Editing a nanobody against an Algoriphagus PIN domain-containing protein

Target sequence: MVKIFLDTNVVIDLLGKRQPFFEDAKKFLILAQNGLARLFIAECSLGNLFYLAFEVYKIPQLEFSMHEFISICEIASSGKKVISQSLNSEFKDKEDGLQYYTALDNKMDFLITRDKKDFKYGYGKMPVLSPVEFFA

Starting nanobody: QVQLQESGGGLVQAGGSLRLSCAASGSISRINPAGWYRQAPGKQREFVAISLKRATQYAGSVKGRFTISRDNAKNTVYLQMNSLEPEDTAVYYCNVLVESSLYWGQGTQVTVSA

Backbone model:
């Protein structure tokens, strides 16, 4: 099954229904719910995801939405190797590097982000697309 | 509503080739993604290939043998299947996403004899 990795901001767009970004982001849920794709988020991103969703954006009814999301989305694990890869990389934002190498180590078919420039140092090893580009 | 019509299935000997077609009709704006799935008797439906505007992906078992393509002018998605093996025997289904709705074809049988 096609393995699709979502960066944290795409997940926030889904949970917060942030327009206009939500319109294409929700299509990933449609694919996963119909058994057409597997969705992943990095384990190392969960703390930041919870902080942003619960404390920064204070998304209404978030406990319910988070339970639904977790029932659809899988967690991709990372370890010391991924940390070293990010630290030794040309990624300016080392958190983006952690997500990228977690996705690469788990053999994701696509990495989905609205901020493709942040992932330019990884181009060529794994397709990096925005939600708009994926569904265009 | 969108209707899908698959064609091109049949009986073929191992090592042979088939080309499946999936023609979409009805209220069609934009198709993306489009994909092929298959289901052998007694098994769950499994992924074969997916076509995006800027990328394709294949199941490991068919990579290098199968090619998904599309003709947007005809709203048609194709699956070229080369070097067929008995393990490729299944009902093949196309699907397409149009706006936020998924549509499935009725399936076409592919049978590969030894």
């Amino acid at each position: 099954m096609v393995k699709i990795f979502l960066d944290t901001n795409v997940v926030i767009d889904l949970l917060g229904k942030r327009q206009p970004f939500f319109e294409d982001a929700k299509k990933f849920l449609i694919l996963a719910q119909n058994g057409l794709a597997r969705l992943f988020i990095a384990e190392c991103s969960l703390g930041n995801l919870f902080y942003l969703a619960f404390e920064v954006y204070k998304i209404p009814q978030l406990e319910f939405s988070m339970h639904e999301f977790i029932s659809i989305c899988e967690i991709a694990s990372s370890g010391k190797k991924v940390i070293s890869q990010s630290l030794n990389s040309e990624f300016k934002d080392k958190e983006d590097g952690l997500q990228y190498y977690t996705a690469l180590d788990n053999k994701m078919d696509f990495l989905i982000t609205r901020d493709k420039k942040d992932f330019k140092y990884g181009y060529g090893k794994m397709p990096v697309l925005s939600p708009v580009e994926f569904f265009a | 509503q969108v209707q899908l019509q698959e064609s091109g299935g049949g009986l073929v000997q191992a090592g042979g080739s088939l080309r499946l077609s999936c023609a979409a009709s009805g209220s069609i704006s934009r198709i993306n993604p489009a994909g092929w799935y298959r289901q052998a008797p007694g098994k769950q439906r499994e992924f074969v290939a997916i076509s995006l505007k800027r990328a394709t992906q294949y199941a490991g078992s068919v990579k290098g043998r199968f090619t998904i393509s599309r003709d947007n002018a005809k709203n048609t998605v194709y699956l070229q299947m080369n070097s067929l093996e008995p393990e490729d025997t299944a009902v093949y289904y196309c699907n397409v996403l149009v706006e936020s709705s998924l549509y499935w074809g009725q399936g076409t049988q592919v049978t590969v004899s030894a």

The site on this PIN domain-containing protein combines helical residues, including Leu31, Phe134 and Phe135, with Phe110 on a strand and Val2, Leu36 and Asp109 in loops. The nanobody meets it with its framework and all three binding loops, CDR1 to CDR3. Numbering is sequential along each chain, with no antibody scheme. All structures and binding outcomes here are computed, not measured.

The first candidate puts arginine in place of Gln57 in CDR2 and phenylalanine in place of Leu102 in CDR3. Gln57 rests against target Asp109 and Phe110, and Leu102 against target Asn34 and Leu36. Within the binder, this change decreases predicted affinity. No reliable pose emerges, so contacts cannot show which edit is responsible. The starting design remains the parent sequence, the best so far and the base for further edits.

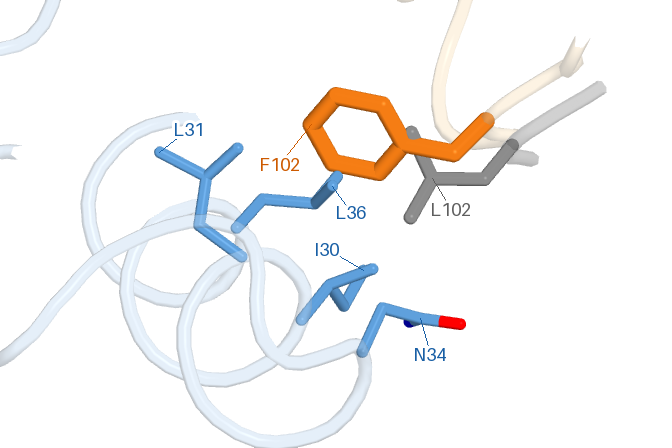
Phenylalanine in place of Leu102 near target Asn34 and Leu36, with the old side chain gray, the new one orange and target residues blue. The close-ups each come from a single predicted structure, whose polar contacts are dashed; a bond that most other predictions lack is treated as absent in the text.

Next come valine in place of Leu52 in CDR2 and aspartate in place of Ser100 in CDR3. Leu52 touches target Phe110 and Phe134, while Ser100 only grazes target Lys26, Lys27 and Ile30. All told, the variant is predicted to bind more strongly, and both edits are kept. Val52 retains the aromatic contacts and adds target Leu129, and Asp100 forms a salt bridge with target Lys26. Binder Gln57 also gains a hydrogen bond to the backbone of target Asp109. Either the charge pairing or a better hydrophobic fit could explain the gain.

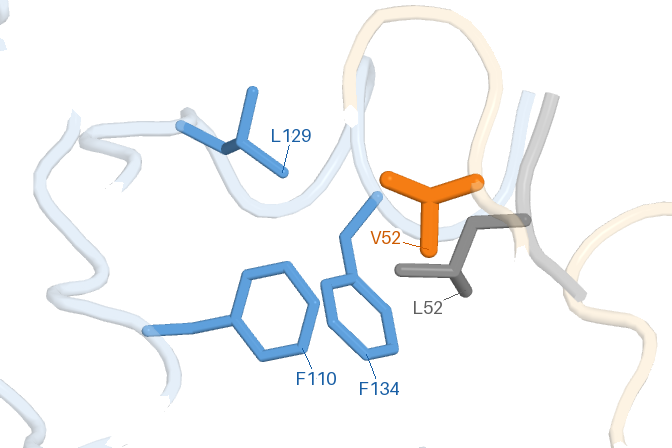
Valine in place of Leu52, with target Phe110, Leu129 and Phe134.

The third candidate has valine in place of Leu102, which lies against target Asn34 and Leu36. The predicted binding call is improved relative to the parent sequence, and Val102 stays. It touches the same residues, while binder Pro33 picks up contact with target Leu31. The shorter side chain may let the surfaces settle together more comfortably.

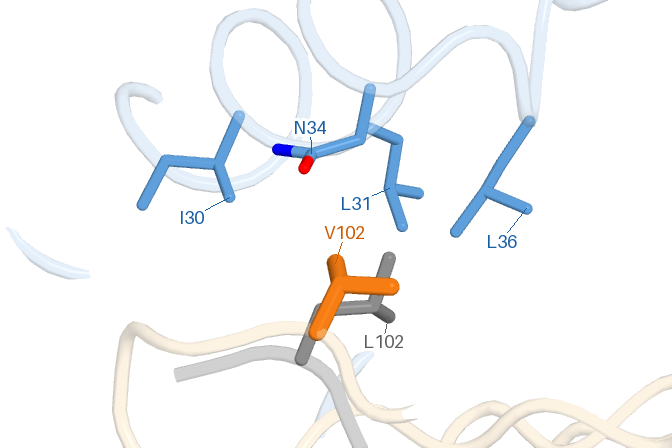
Valine in place of Leu102, with target Ile30, Leu31, Asn34 and Leu36.

In CDR1, a candidate puts valine in place of both Asn32 and Pro33. Asn32 hydrogen-bonds to the backbone of target Phe134 and Ala136, and Pro33 touches target Leu31, Phe134 and Phe135. For this pair, modelled binding is about steady, and the parent sequence stands. Val32 touches target Phe135 without those hydrogen bonds, and Val33 keeps the phenylalanine contacts. Binder Arg30 and Lys53 gain hydrogen bonds to the target backbone, so losses and gains may cancel.

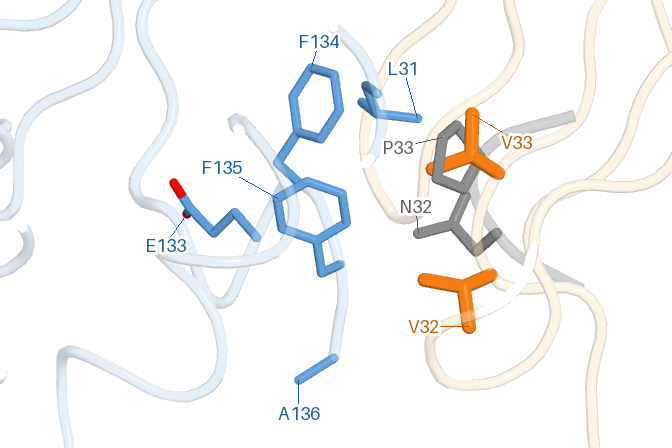
Valines in place of Asn32 and Pro33, with target Leu31 and Glu133 through Ala136.

The fifth candidate carries alanine in place of Ile50 and glutamate in place of Gln57, both in CDR2. Ile50 touches target Val2 and Phe110, and Gln57 contacts target Asp109 and Phe110. As a variant of the parent sequence, it is predicted to be a far weaker binder and is dropped. It has no dependable pose to inspect. Lost hydrophobic bulk and repulsion from target Asp109 are both plausible causes.

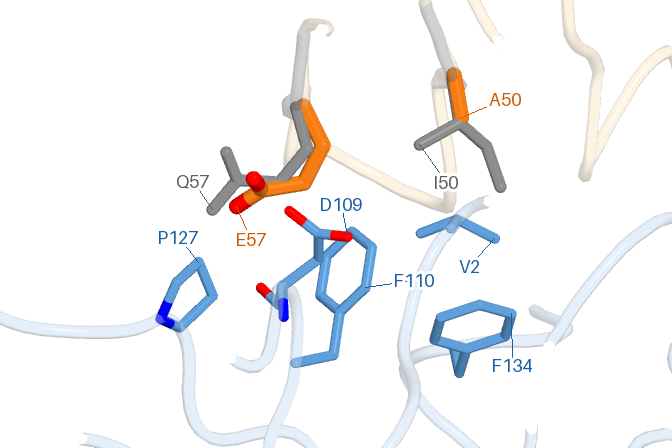
Alanine in place of Ile50 and glutamate in place of Gln57, laid onto the earlier pose near target Val2, Asp109 and Phe110.

Another CDR2 candidate has glycine in place of both Lys53 and Arg54. Lys53 touches target Ala136, while Arg54 has no lasting contact in the parent sequence. The computed effect is a tighter hold on the target, and both glycines are carried forward. The backbone of Gly53 hydrogen-bonds to that of target Phe134, and Gly54 remains unengaged. Glycine's small size and flexibility may let the loop approach more closely, though neither edit can be credited alone.

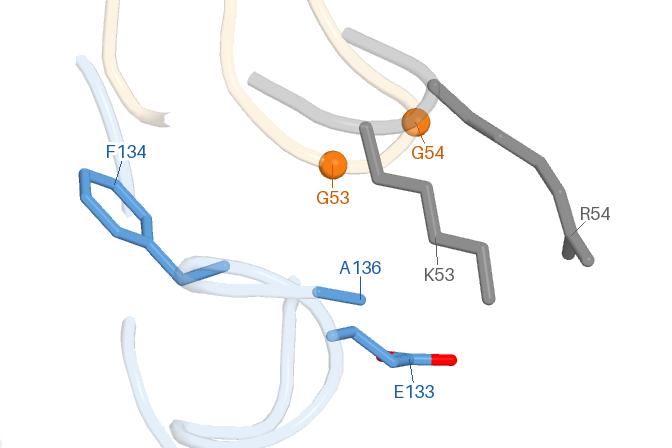
Glycines in place of Lys53 and Arg54, with target Glu133, Phe134 and Ala136.

The seventh candidate puts glutamate in place of Asn32, which now hydrogen-bonds to the target backbone from Phe134 to Ala136. This change decreases the binder's predicted affinity, so Asn32 stays. Glu32 merely brushes target Phe135 and Ala136. A likely reason is that its carboxylate cannot donate hydrogen bonds as an amide does, and brings negative charge near backbone oxygens.

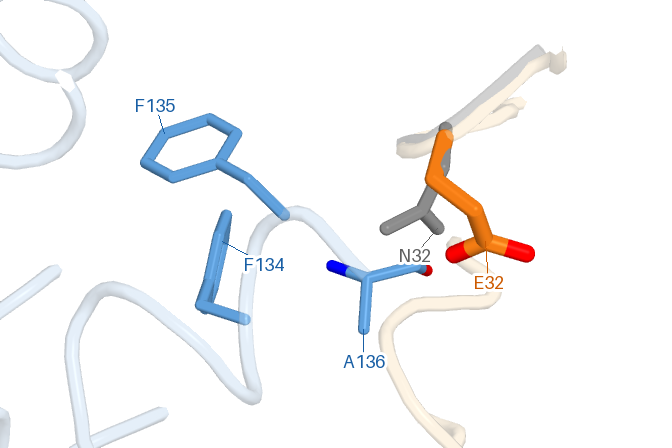
Glutamate in place of Asn32, with target Phe134, Phe135 and Ala136.

Next, serine goes in place of both Ile50 and Gly53. Ile50 sits against target Val2 and Phe110, and Gly53 bonds to the backbone of target Phe134. All told, the variant is expected to bind far more weakly and is set aside. Ser53 hydrogen-bonds to the backbone of target Glu133, but Ser50 hardly reaches target Val2. In the binder framework, Tyr37 loses its hydrogen bond to target Leu36, and Phe47 leaves target Met1 and Val2. The pair appears to unseat a wider patch of the interface.

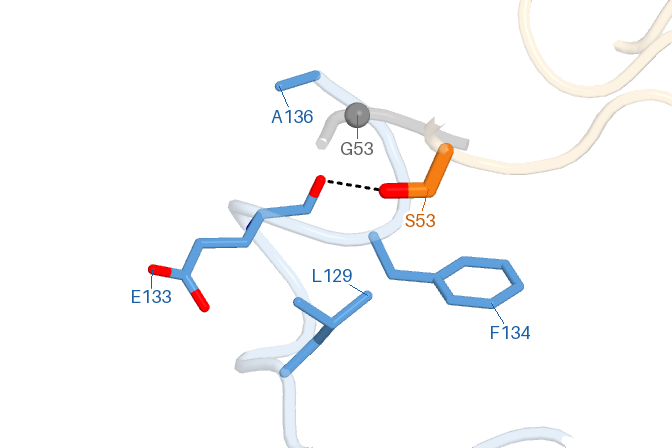
Serine in place of Gly53, with target Leu129, Glu133, Phe134 and Ala136.

The ninth candidate has only valine in place of Pro33, a neighbour of target Leu31, Phe134 and Phe135. The computed call is improved binding over the parent sequence, and Val33 is kept. It touches both phenylalanines, while binder Asn32 loses its bonds to target Phe134 and Ala136, so the contacts do not explain the gain. Val32 may have masked this benefit earlier, although the parent sequence has also changed since then.

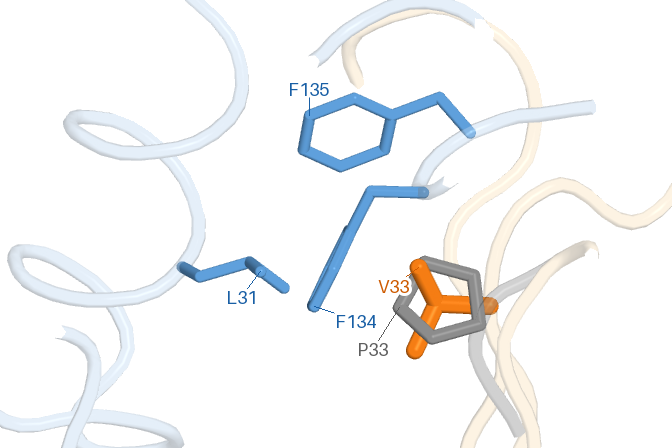
Valine in place of Pro33, with target Leu31, Phe134 and Phe135.

Then comes alanine in place of Gly53, whose backbone bonds to that of target Phe134. For this edit, predicted binding is lower, and glycine remains. Ala53 touches target Ala136 but lacks the backbone bond, much as Lys53 did. Even a methyl group may hinder the loop's close approach.

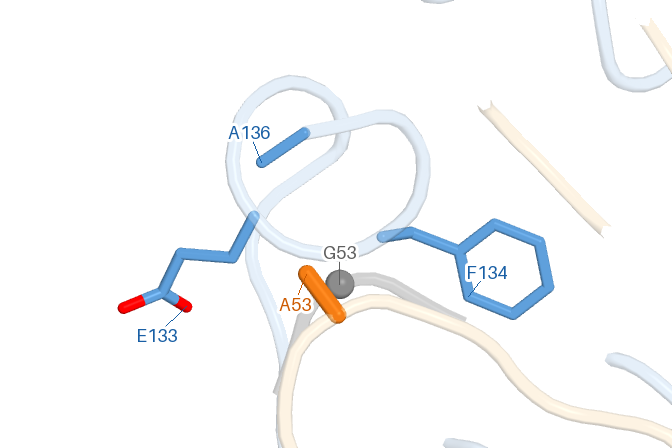
Alanine in place of Gly53, with target Glu133, Phe134 and Ala136.

The eleventh candidate puts lysine in place of Gln57, which touches target Asp109 and Phe110 and hydrogen-bonds to the aspartate's backbone. This variant is a stronger binder in the prediction and becomes the parent sequence. Lys57 keeps both neighbours and trades the hydrogen bond for a salt bridge with target Asp109, the probable source of the gain. Elsewhere, binder Leu97 gains contact with target Leu31, and binder Phe47 loses target Met1.

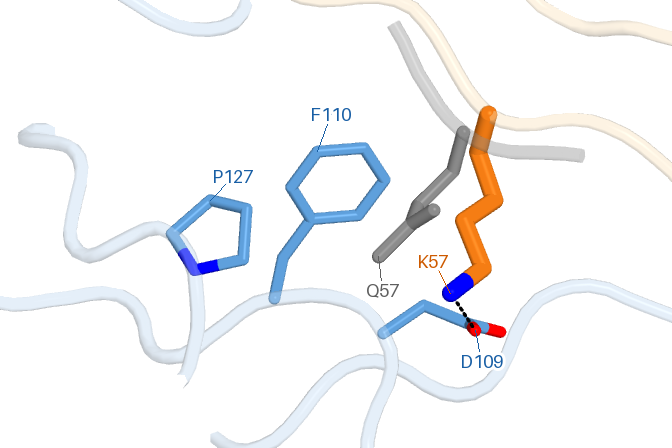
Lysine in place of Gln57, with target Asp109, Phe110 and Pro127.

The following edit is arginine in place of Lys57, the salt-bridge partner of target Asp109. The modelled hold is neither appreciably tighter nor looser, so lysine stays. Arg57 makes the same bridge and still touches target Phe110, suggesting that either positive side chain serves. This also casts suspicion on Phe102 in the first candidate, though that background differed.

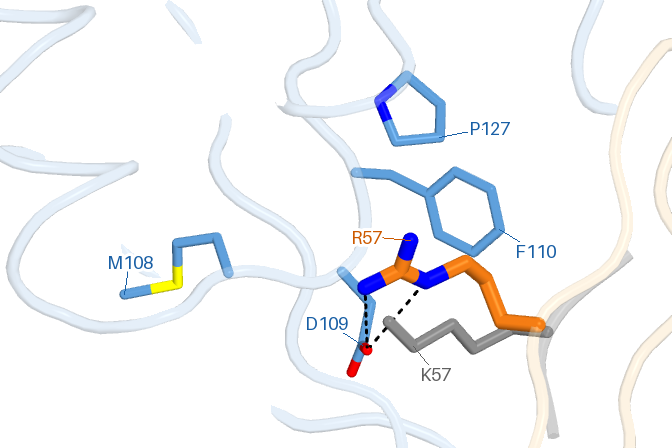
Arginine in place of Lys57, with target Met108, Asp109, Phe110 and Pro127.

In CDR3, a candidate has aspartate in place of Glu99, which only skims target Lys27. This change does not noticeably alter predicted affinity and is not kept. Asp99 makes no persistent contact, so shortening this peripheral side chain probably matters little.

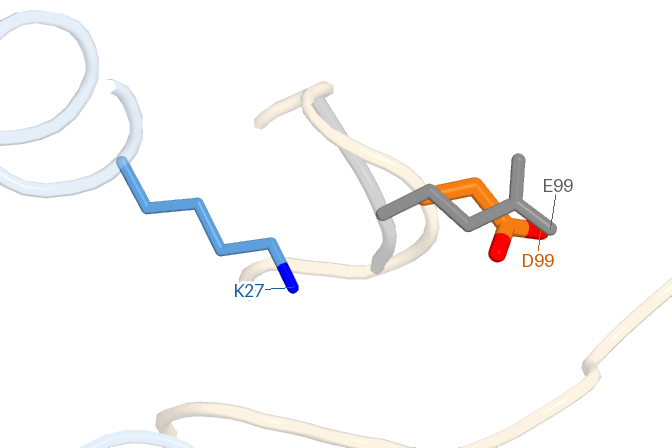
Aspartate in place of Glu99, with target Lys27.

The fourteenth candidate puts aspartate in place of Lys57, which pairs with target Asp109 and leans on target Phe110. All told, it is predicted to bind more weakly, and Lys57 is retained. Asp57 touches the same residues but sets two negative charges side by side, presumably turning attraction into repulsion.

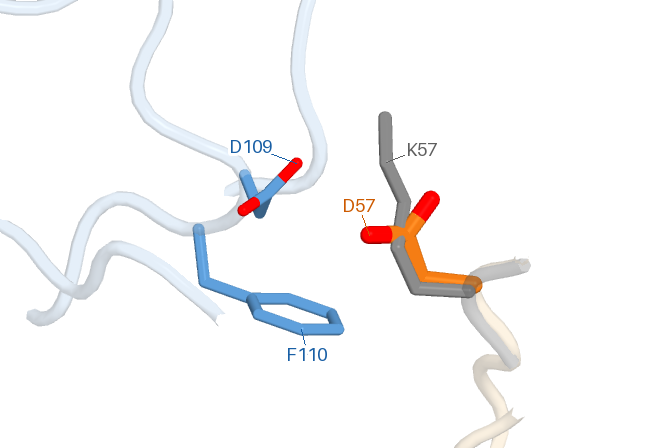
Aspartate in place of Lys57, with target Asp109 and Phe110.

Another candidate has leucine in place of Ile50, which at this stage touches target Val2. The predicted call is essentially unchanged from the parent sequence, so Ile50 stays. Leu50 reaches target Phe110 as well as Val2, while binder Leu97 loses target Leu31. A hydrophobic side chain of similar size appears to fill the same role.

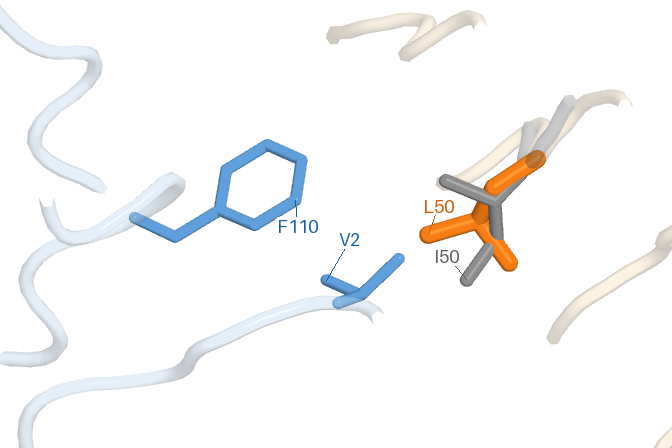
Leucine in place of Ile50, with target Val2 and Phe110.

The best design overall carries Val33, Val52, Gly53, Gly54, Lys57, Asp100 and Val102, and is predicted to bind far better than the start.

Final sequence: QVQLQESGGGLVQAGGSLRLSCAASGSISRINVAGWYRQAPGKQREFVAISVGGATKYAGSVKGRFTISRDNAKNTVYLQMNSLEPEDTAVYYCNVLVEDSVYWGQGTQVTVSA

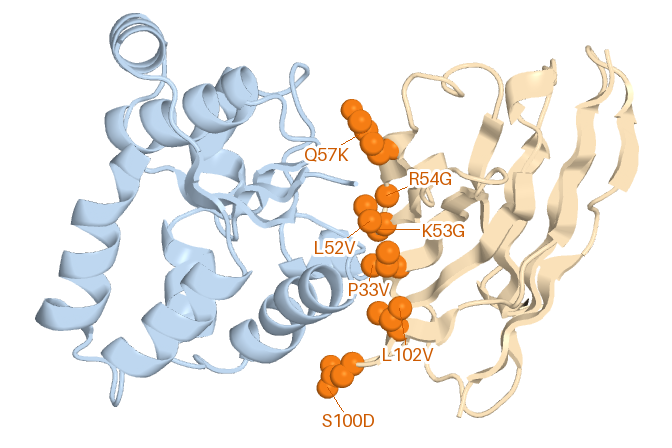
The whole final complex, with the target pale blue, the binder pale orange and side chains that differ from the start as orange spheres.

Against this target, the predictions favor a broad hydrophobic interface. Binder Phe47 and Ile50 cover target Val2, binder Val52 meets target Phe110 and Phe134, and binder Val33 and Leu97 meet target Phe135. Binder Tyr37, Val102 and Trp104 gather around target Leu36. Valine suits binder positions 33 and 102, and either isoleucine or leucine suits position 50.

Around that core, the predictions favor a positive residue at binder position 57 facing target Asp109, with Asn32 and Gly53 bonding to the backbone at the end of the target chain. Binder Asp100 pairs with target Lys26, although it, Val52 and Gly54 are supported only by paired edits. The choices to avoid in the binder are negative charge at 32 or 57, even a small side chain at 53, and, less certainly, a small residue at 50 or an aromatic ring at 102.